The target is a BLUF domain-containing protein from Delftia.

Target sequence: MRENSLECFLYHSQLAPGADTTCIAGIIKAARTFNWSAGITGMLVFDGERFFQYVEGPPEQLALLVESISRDERHINFTPLFPQARLDQRRFAKWSMAYVIVEDTEPLGTISELKGPGALDKLQELLPLLDAQ

Starting design, a 93-residue minibinder: SEKERKRKRRLNDMNVLVNLLADDLKDKGFKDVKVKFDEDNIYLYINEDNRAHFIFGDDSIEIEVYAKPKDLEEAKVVFKVFEKLIKKAKKLQ

Predicted complex (target, then binder):
């Protein structure tokens, strides 16, 4: 109805063999610039091996971002936890891309085994325990 | 090996944070910030007088810090960066 529809997407993946982690900080900074201009907010977690990323925003821009992420050769085993889905309200409104530092990798392993909206709910439960940068 | 894989994972994890903080330092006007790393080491040079070195062993992360900030304002920035990195290193052990 109104043009302010929102969608979200959550996936996990693994750092590709031979990929250089020195560039990840630069990728995060570039993503922050793009996301700001595209109206996308979200967070990225990296535990030294695995990526988890949640993004939310306007459906068209989000679809373009998701396609770009899915083609990125710096990670493998790109695994959506649910299809791009309707969202009523942003969860990371002030963050064009929060980089979340995890204190313990066990909770992320648990999330990677979930499917559908349950994965997002579990991630929401963990947010107070995470340290965003 | 399993030990080598764990060491690399911890180094990769730490290296992302080091580079994010290095970029933040550049944005705050530190012009000579450098990050170097190899198979077992990460070096953060904030400037000539403030630096950190992380040595990744099989079951440990050794941390060496040298800090000689010019004034209180530089000290606040430098020690905050070191605090974040040391906390992360402890959690990765």

The target site combines a helical face (T21, I24, A25, I28, K29), aromatic strand residues (F46, Y99), an acidic loop (D47, G48, E49) and a loop carrying I101 and E103. Binder helix 1 lies across it, with V16 and L20 on the hydrophobic centre, while helix 2 reaches target I101 and E103. All structures and outcomes here come from computation, and none is an experimental measurement.

Replacements are always in the binder. Each design is compared with the parent sequence, the best one so far.

## Design 1

K6R + D13P scores far above the start, and both replacements are carried forward. In helix 1, D13 lies against target D47, pairing like charges. P13 keeps that contact, adds target G48 and I101, and hydrogen-bonds through its backbone to target Y99. Position 6 has no stable contact either way. Relieving repulsion and improving packing at position 13 is the likely explanation, though neither replacement is tested alone.

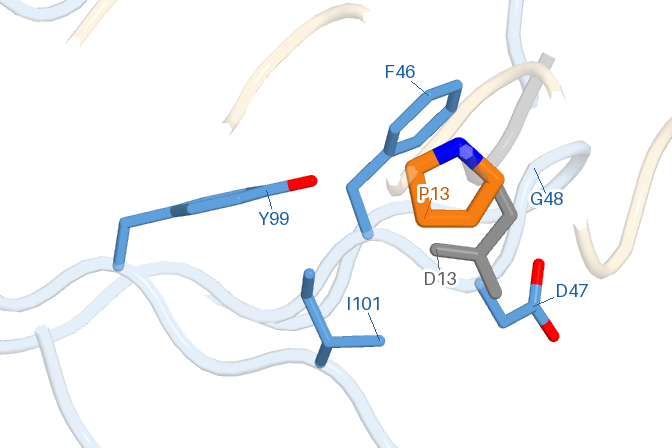
D13P beside target F46, D47, G48, Y99 and I101, with the old side chain gray, the new one orange and target residues blue. Dashes in these pictures mark polar contacts in a single prediction; only those that persist from model to model count as bonds in the text.

## Design 2

L11K scores level with the parent sequence and is not kept. Neither leucine nor lysine engages the target steadily from this helix 1 position.

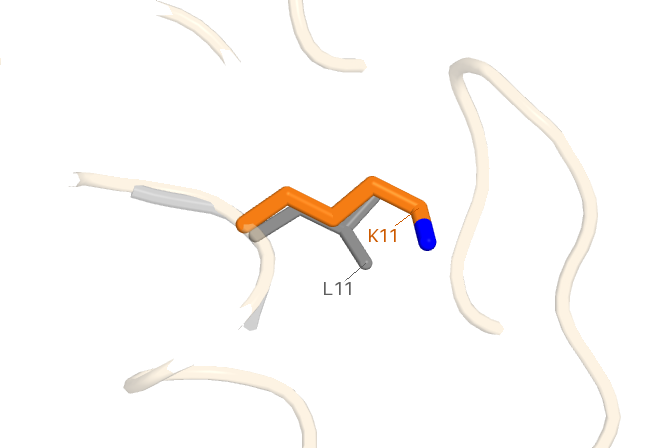
L11K, with no target residue near enough to draw.

## Design 3

F37L + V65T is superior by the score and becomes the parent sequence. In strand 1, F37 rests on target T22, whereas the smaller leucine only grazes target T21. Position 65, in strand 4, has no lasting contact before or after. The contacts do not explain the gain.

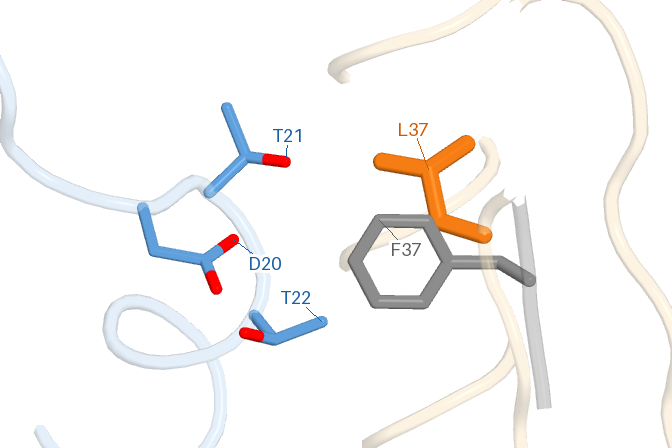
F37L near target D20, T21 and T22.

## Design 4

R9Y + P13L is predicted to diminish binding greatly and is dropped. In helix 1, Y9 turns arginine's glancing contacts into packing against target G48 and E49, with a hydrogen bond to E49. L13, however, loses target I101 and the backbone hydrogen bond to target Y99, and binder V16 also loses Y99. Leucine may seat the helix less well than compact proline, but the tyrosine could share the blame.

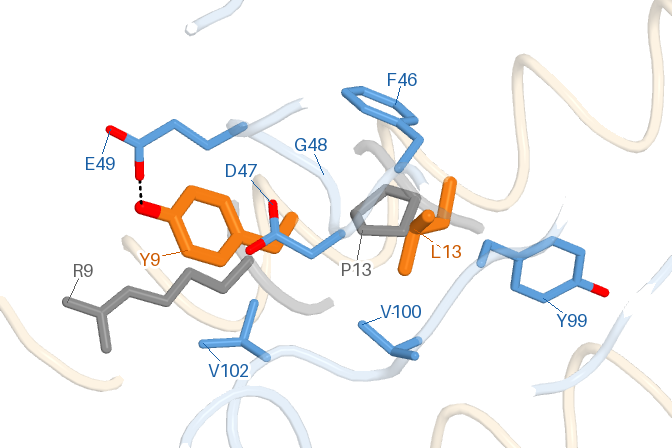
R9Y + P13L with target F46, D47, G48, E49 and Y99.

## Design 5

L92V leaves the score about unchanged, so leucine stays. In helix 2, L92 packs against target I101, while the shorter valine just brushes target I101 and V102. Close packing here appears dispensable.

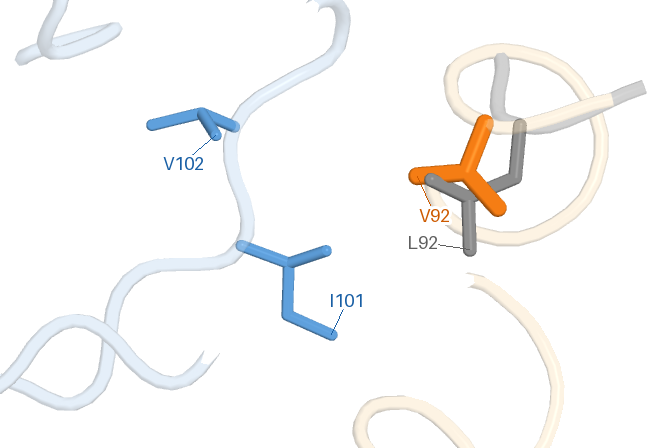
L92V beside target I101 and V102.

## Design 6

R9M + D23E scores below the parent sequence and is set aside. In helix 1, M9 settles against target D47, and E23 adds a salt bridge to its predecessor's contact with target K29. Losing a positive charge near the acidic loop may outweigh these gains, although the two effects are not separated.

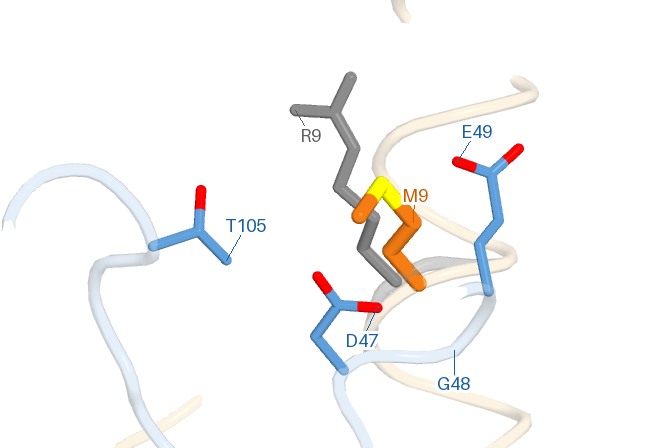
R9M near target D47, G48, E49 and T105.

## Design 7

N19F is far inferior by the score, and asparagine remains. N19, in helix 1, only skims target T22 and A25. Phenylalanine packs against A25, while binder L17 loses target Q133. A large nonpolar group may shift the helix where a small polar one fits easily.

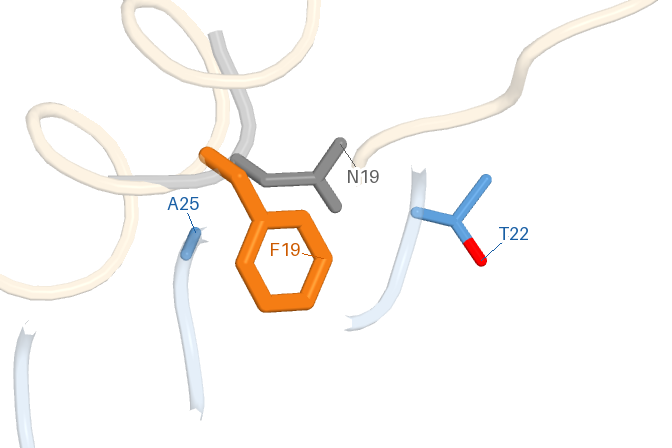
N19F beside target T22 and A25.

## Design 8

P13W + V16W scores far below the parent sequence and is discarded. W13 reaches target V102 and E103 but gives up the backbone hydrogen bond to target Y99. W16 also loses Y99 while spreading onto target T21, I28, L44, F51 and I101. Binder N12 loses target T21 and F46. The bulky rings probably displace helix 1 despite their broader contacts.

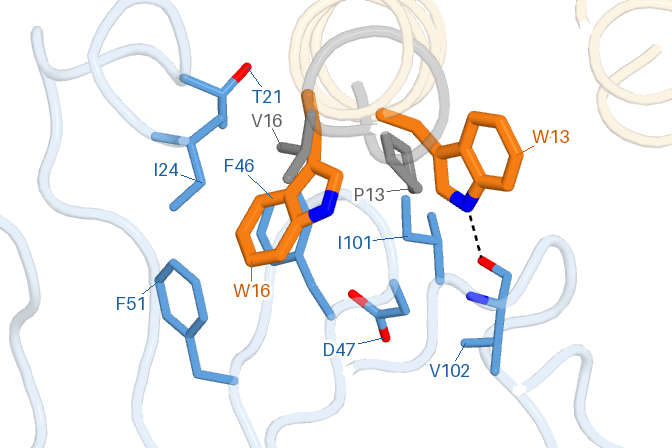
P13W + V16W among target T21, I24, F46, D47, F51, I101 and V102.

## Design 9

With N12S, predicted binding hardly changes, and the parent sequence stands. N12, in helix 1, lies against target T21, F46 and G48 and hydrogen-bonds to the G48 backbone. Serine only grazes F46 and G48. A new salt bridge from binder R9 to target E49 may compensate.

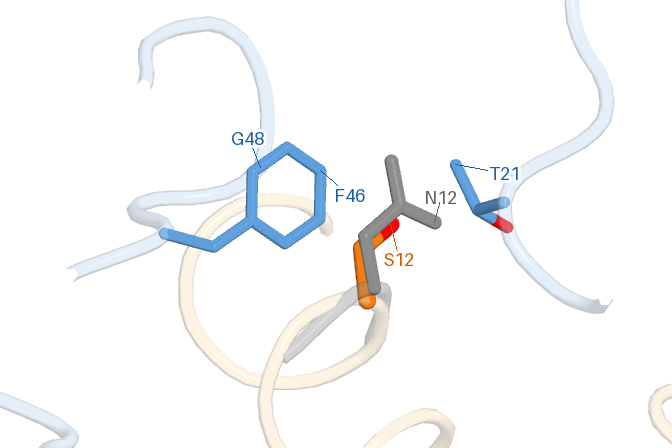
N12S with target T21, F46 and G48.

## Design 10

L37H roughly ties with the parent sequence and is not adopted. Histidine trades a faint contact with target T21 for a hydrogen bond to target D20. At the rim, such a bond may do little more than replace one to water.

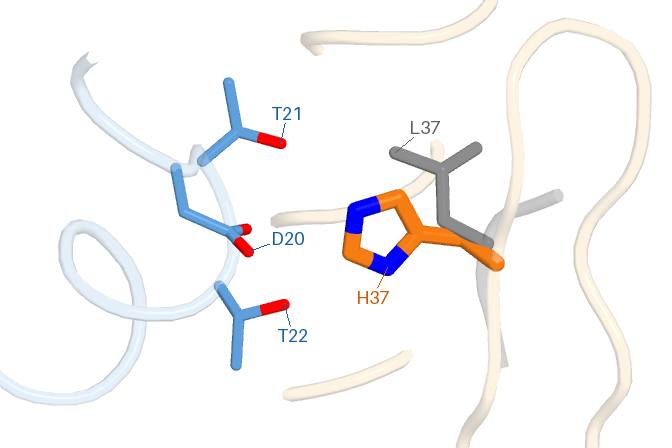
L37H near target D20, T21 and T22.

## Design 11

N19V + K91R is predicted to diminish binding, and neither replacement is kept. V19 presses against target A25, as phenylalanine does. In helix 2, R91 stays against target E103 and forms a salt bridge there, replacing lysine's bridge to target D131. The result fits a preference for asparagine over nonpolar residues at position 19, but K91R may contribute.

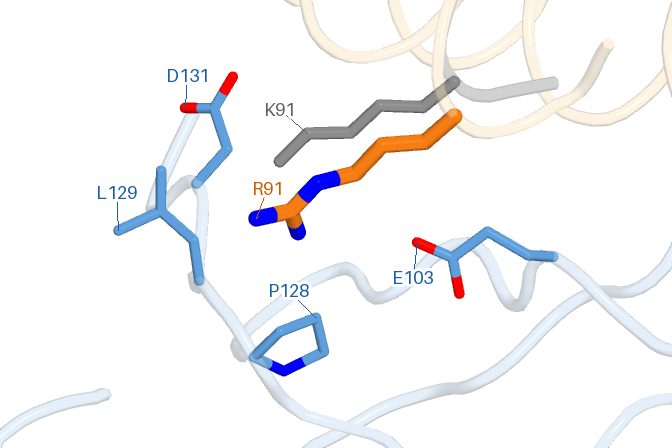
K91R with target E103, P128, L129 and D131.

## Design 12

By the score, R9L + K91H is far inferior, and it is dropped. L9 meets target E49, while H91 loses the salt bridge to target D131 and scarcely reaches E103. Binder P13 loses target D47 and its hydrogen bond to Y99, and binder L92 leaves target I101. Removing positive charge from both helices plausibly loosens their fit against this acidic surface.

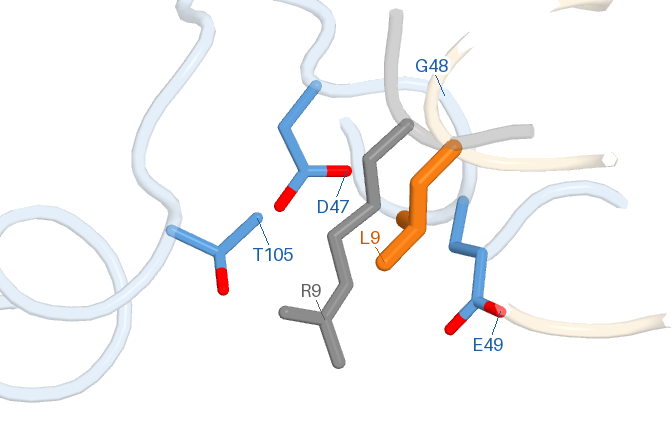
R9L near target D47, G48, E49 and T105.

## Design 13

V16I + N19F scores far below the parent sequence, which stays in place. I16 retains valine's contacts with target I24, F46 and Y99 and adds A25, while F19 lies against target T22 and A25. Binder P13 loses target D47. N19F alone already causes a large drop, so this says little about isoleucine except that it offers no rescue.

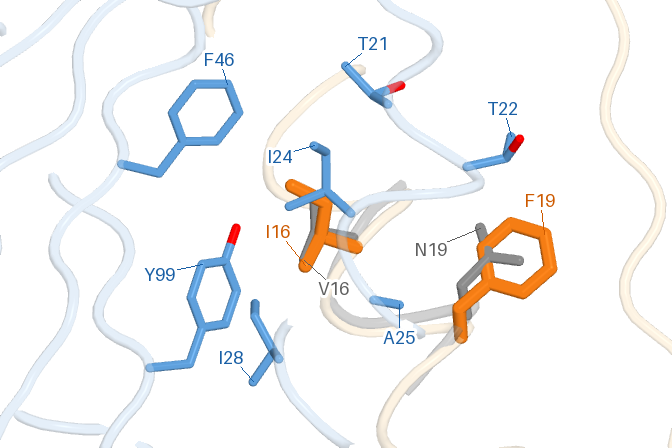
V16I + N19F with target T22, I24, A25, F46 and Y99.

## Design 14

N12R is predicted to boost binding and joins the parent sequence. Arginine preserves the packing against target T21, F46 and G48 and the hydrogen bond to the G48 backbone. The contacts alone do not explain the gain, but extra positive charge near the acidic loop may.

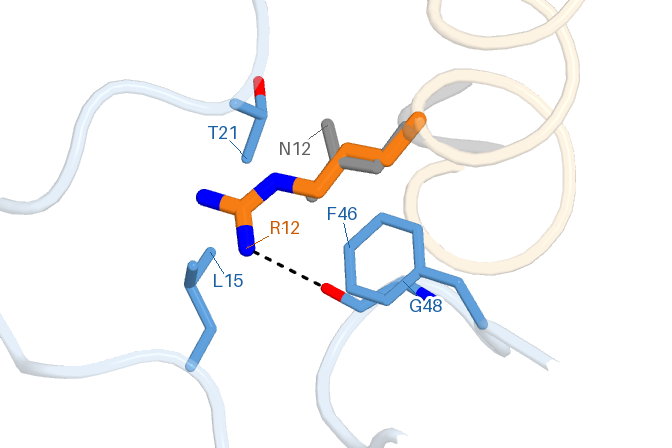
N12R beside target L15, T21, F46 and G48.

## Design 15

R5Y makes little difference to the score and is not retained. Near the start of helix 1, a salt bridge to target E49 gives way to a faint contact, suggesting that this peripheral bridge adds little.

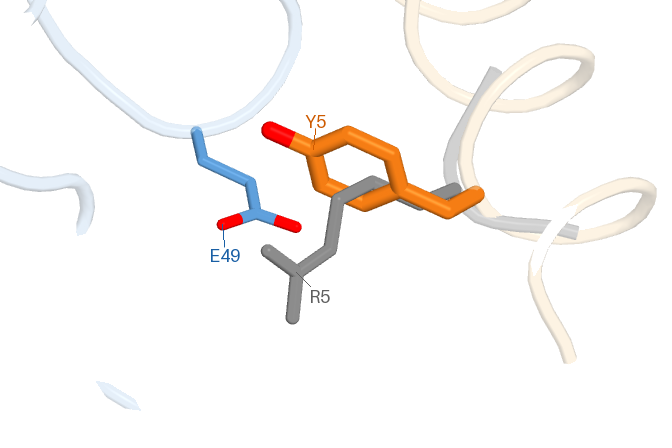
R5Y beside target E49.

## Design 16

R10Y + L11K scores far below the parent sequence and is rejected. Neither helix 1 position holds a target contact before or after, yet binder P13 loses target F46. L11K is neutral in an earlier parent sequence, which points to R10Y or the combination. Any effect is presumably indirect.

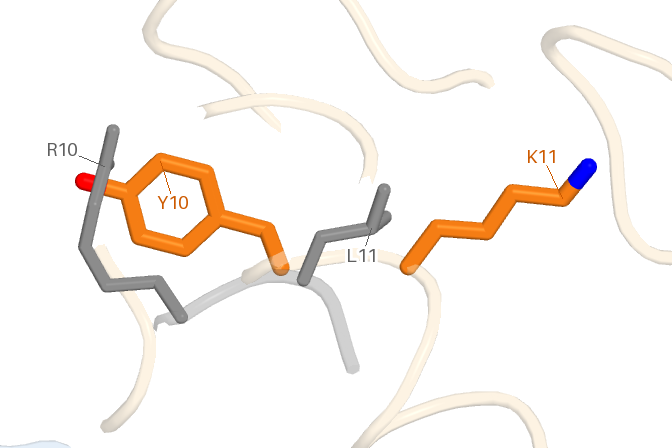
R10Y + L11K, with no target residue close enough to show.

## What the predictions favor

Design 14 is the best overall. It carries K6R + N12R + D13P + F37L + V65T and scores far above the start, with a confidently predicted interface.

Final sequence: SEKERRRKRRLRPMNVLVNLLADDLKDKGFKDVKVKLDEDNIYLYINEDNRAHFIFGDDSIEIETYAKPKDLEEAKVVFKVFEKLIKKAKKLQ

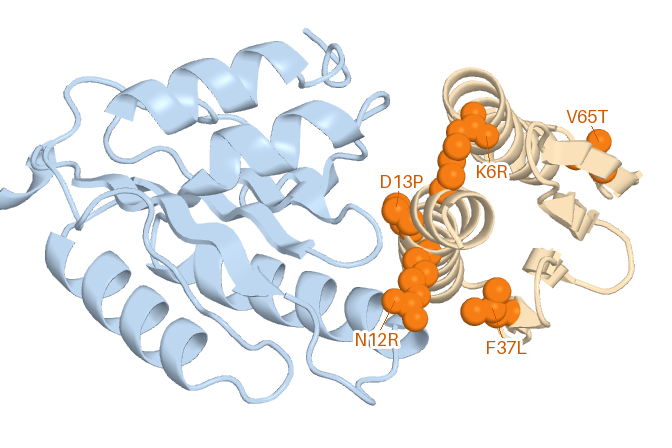
The final complex, with the target pale blue, the binder pale orange and side chains that differ from the start as orange spheres.

The predictions favor a binder helix with compact nonpolar side chains at its centre: P13 against target F46, the acidic loop and I101, with its backbone bonded to Y99, and V16 against target I24, F46 and Y99. Binder L17 and L20 extend this patch and D27 pairs with target K29, though none of them is varied. Helix 2 covers target I101 and E103 through K88, K91 and L92.

Near the target's acidic loop, arginine is favored at binder position 12 and probably at 9, where every replacement scores lower, always alongside another change. Binder positions 5, 37 and 92 tolerate some variation.

The predictions disfavor phenylalanine at binder position 19. On evidence from paired replacements, they also argue against valine there, aspartate or bulky residues at 13, tryptophan at 16, and replacing R10 or K91. Extra contacts are not favored when they come at the cost of helix 1's fit against target F46 and Y99.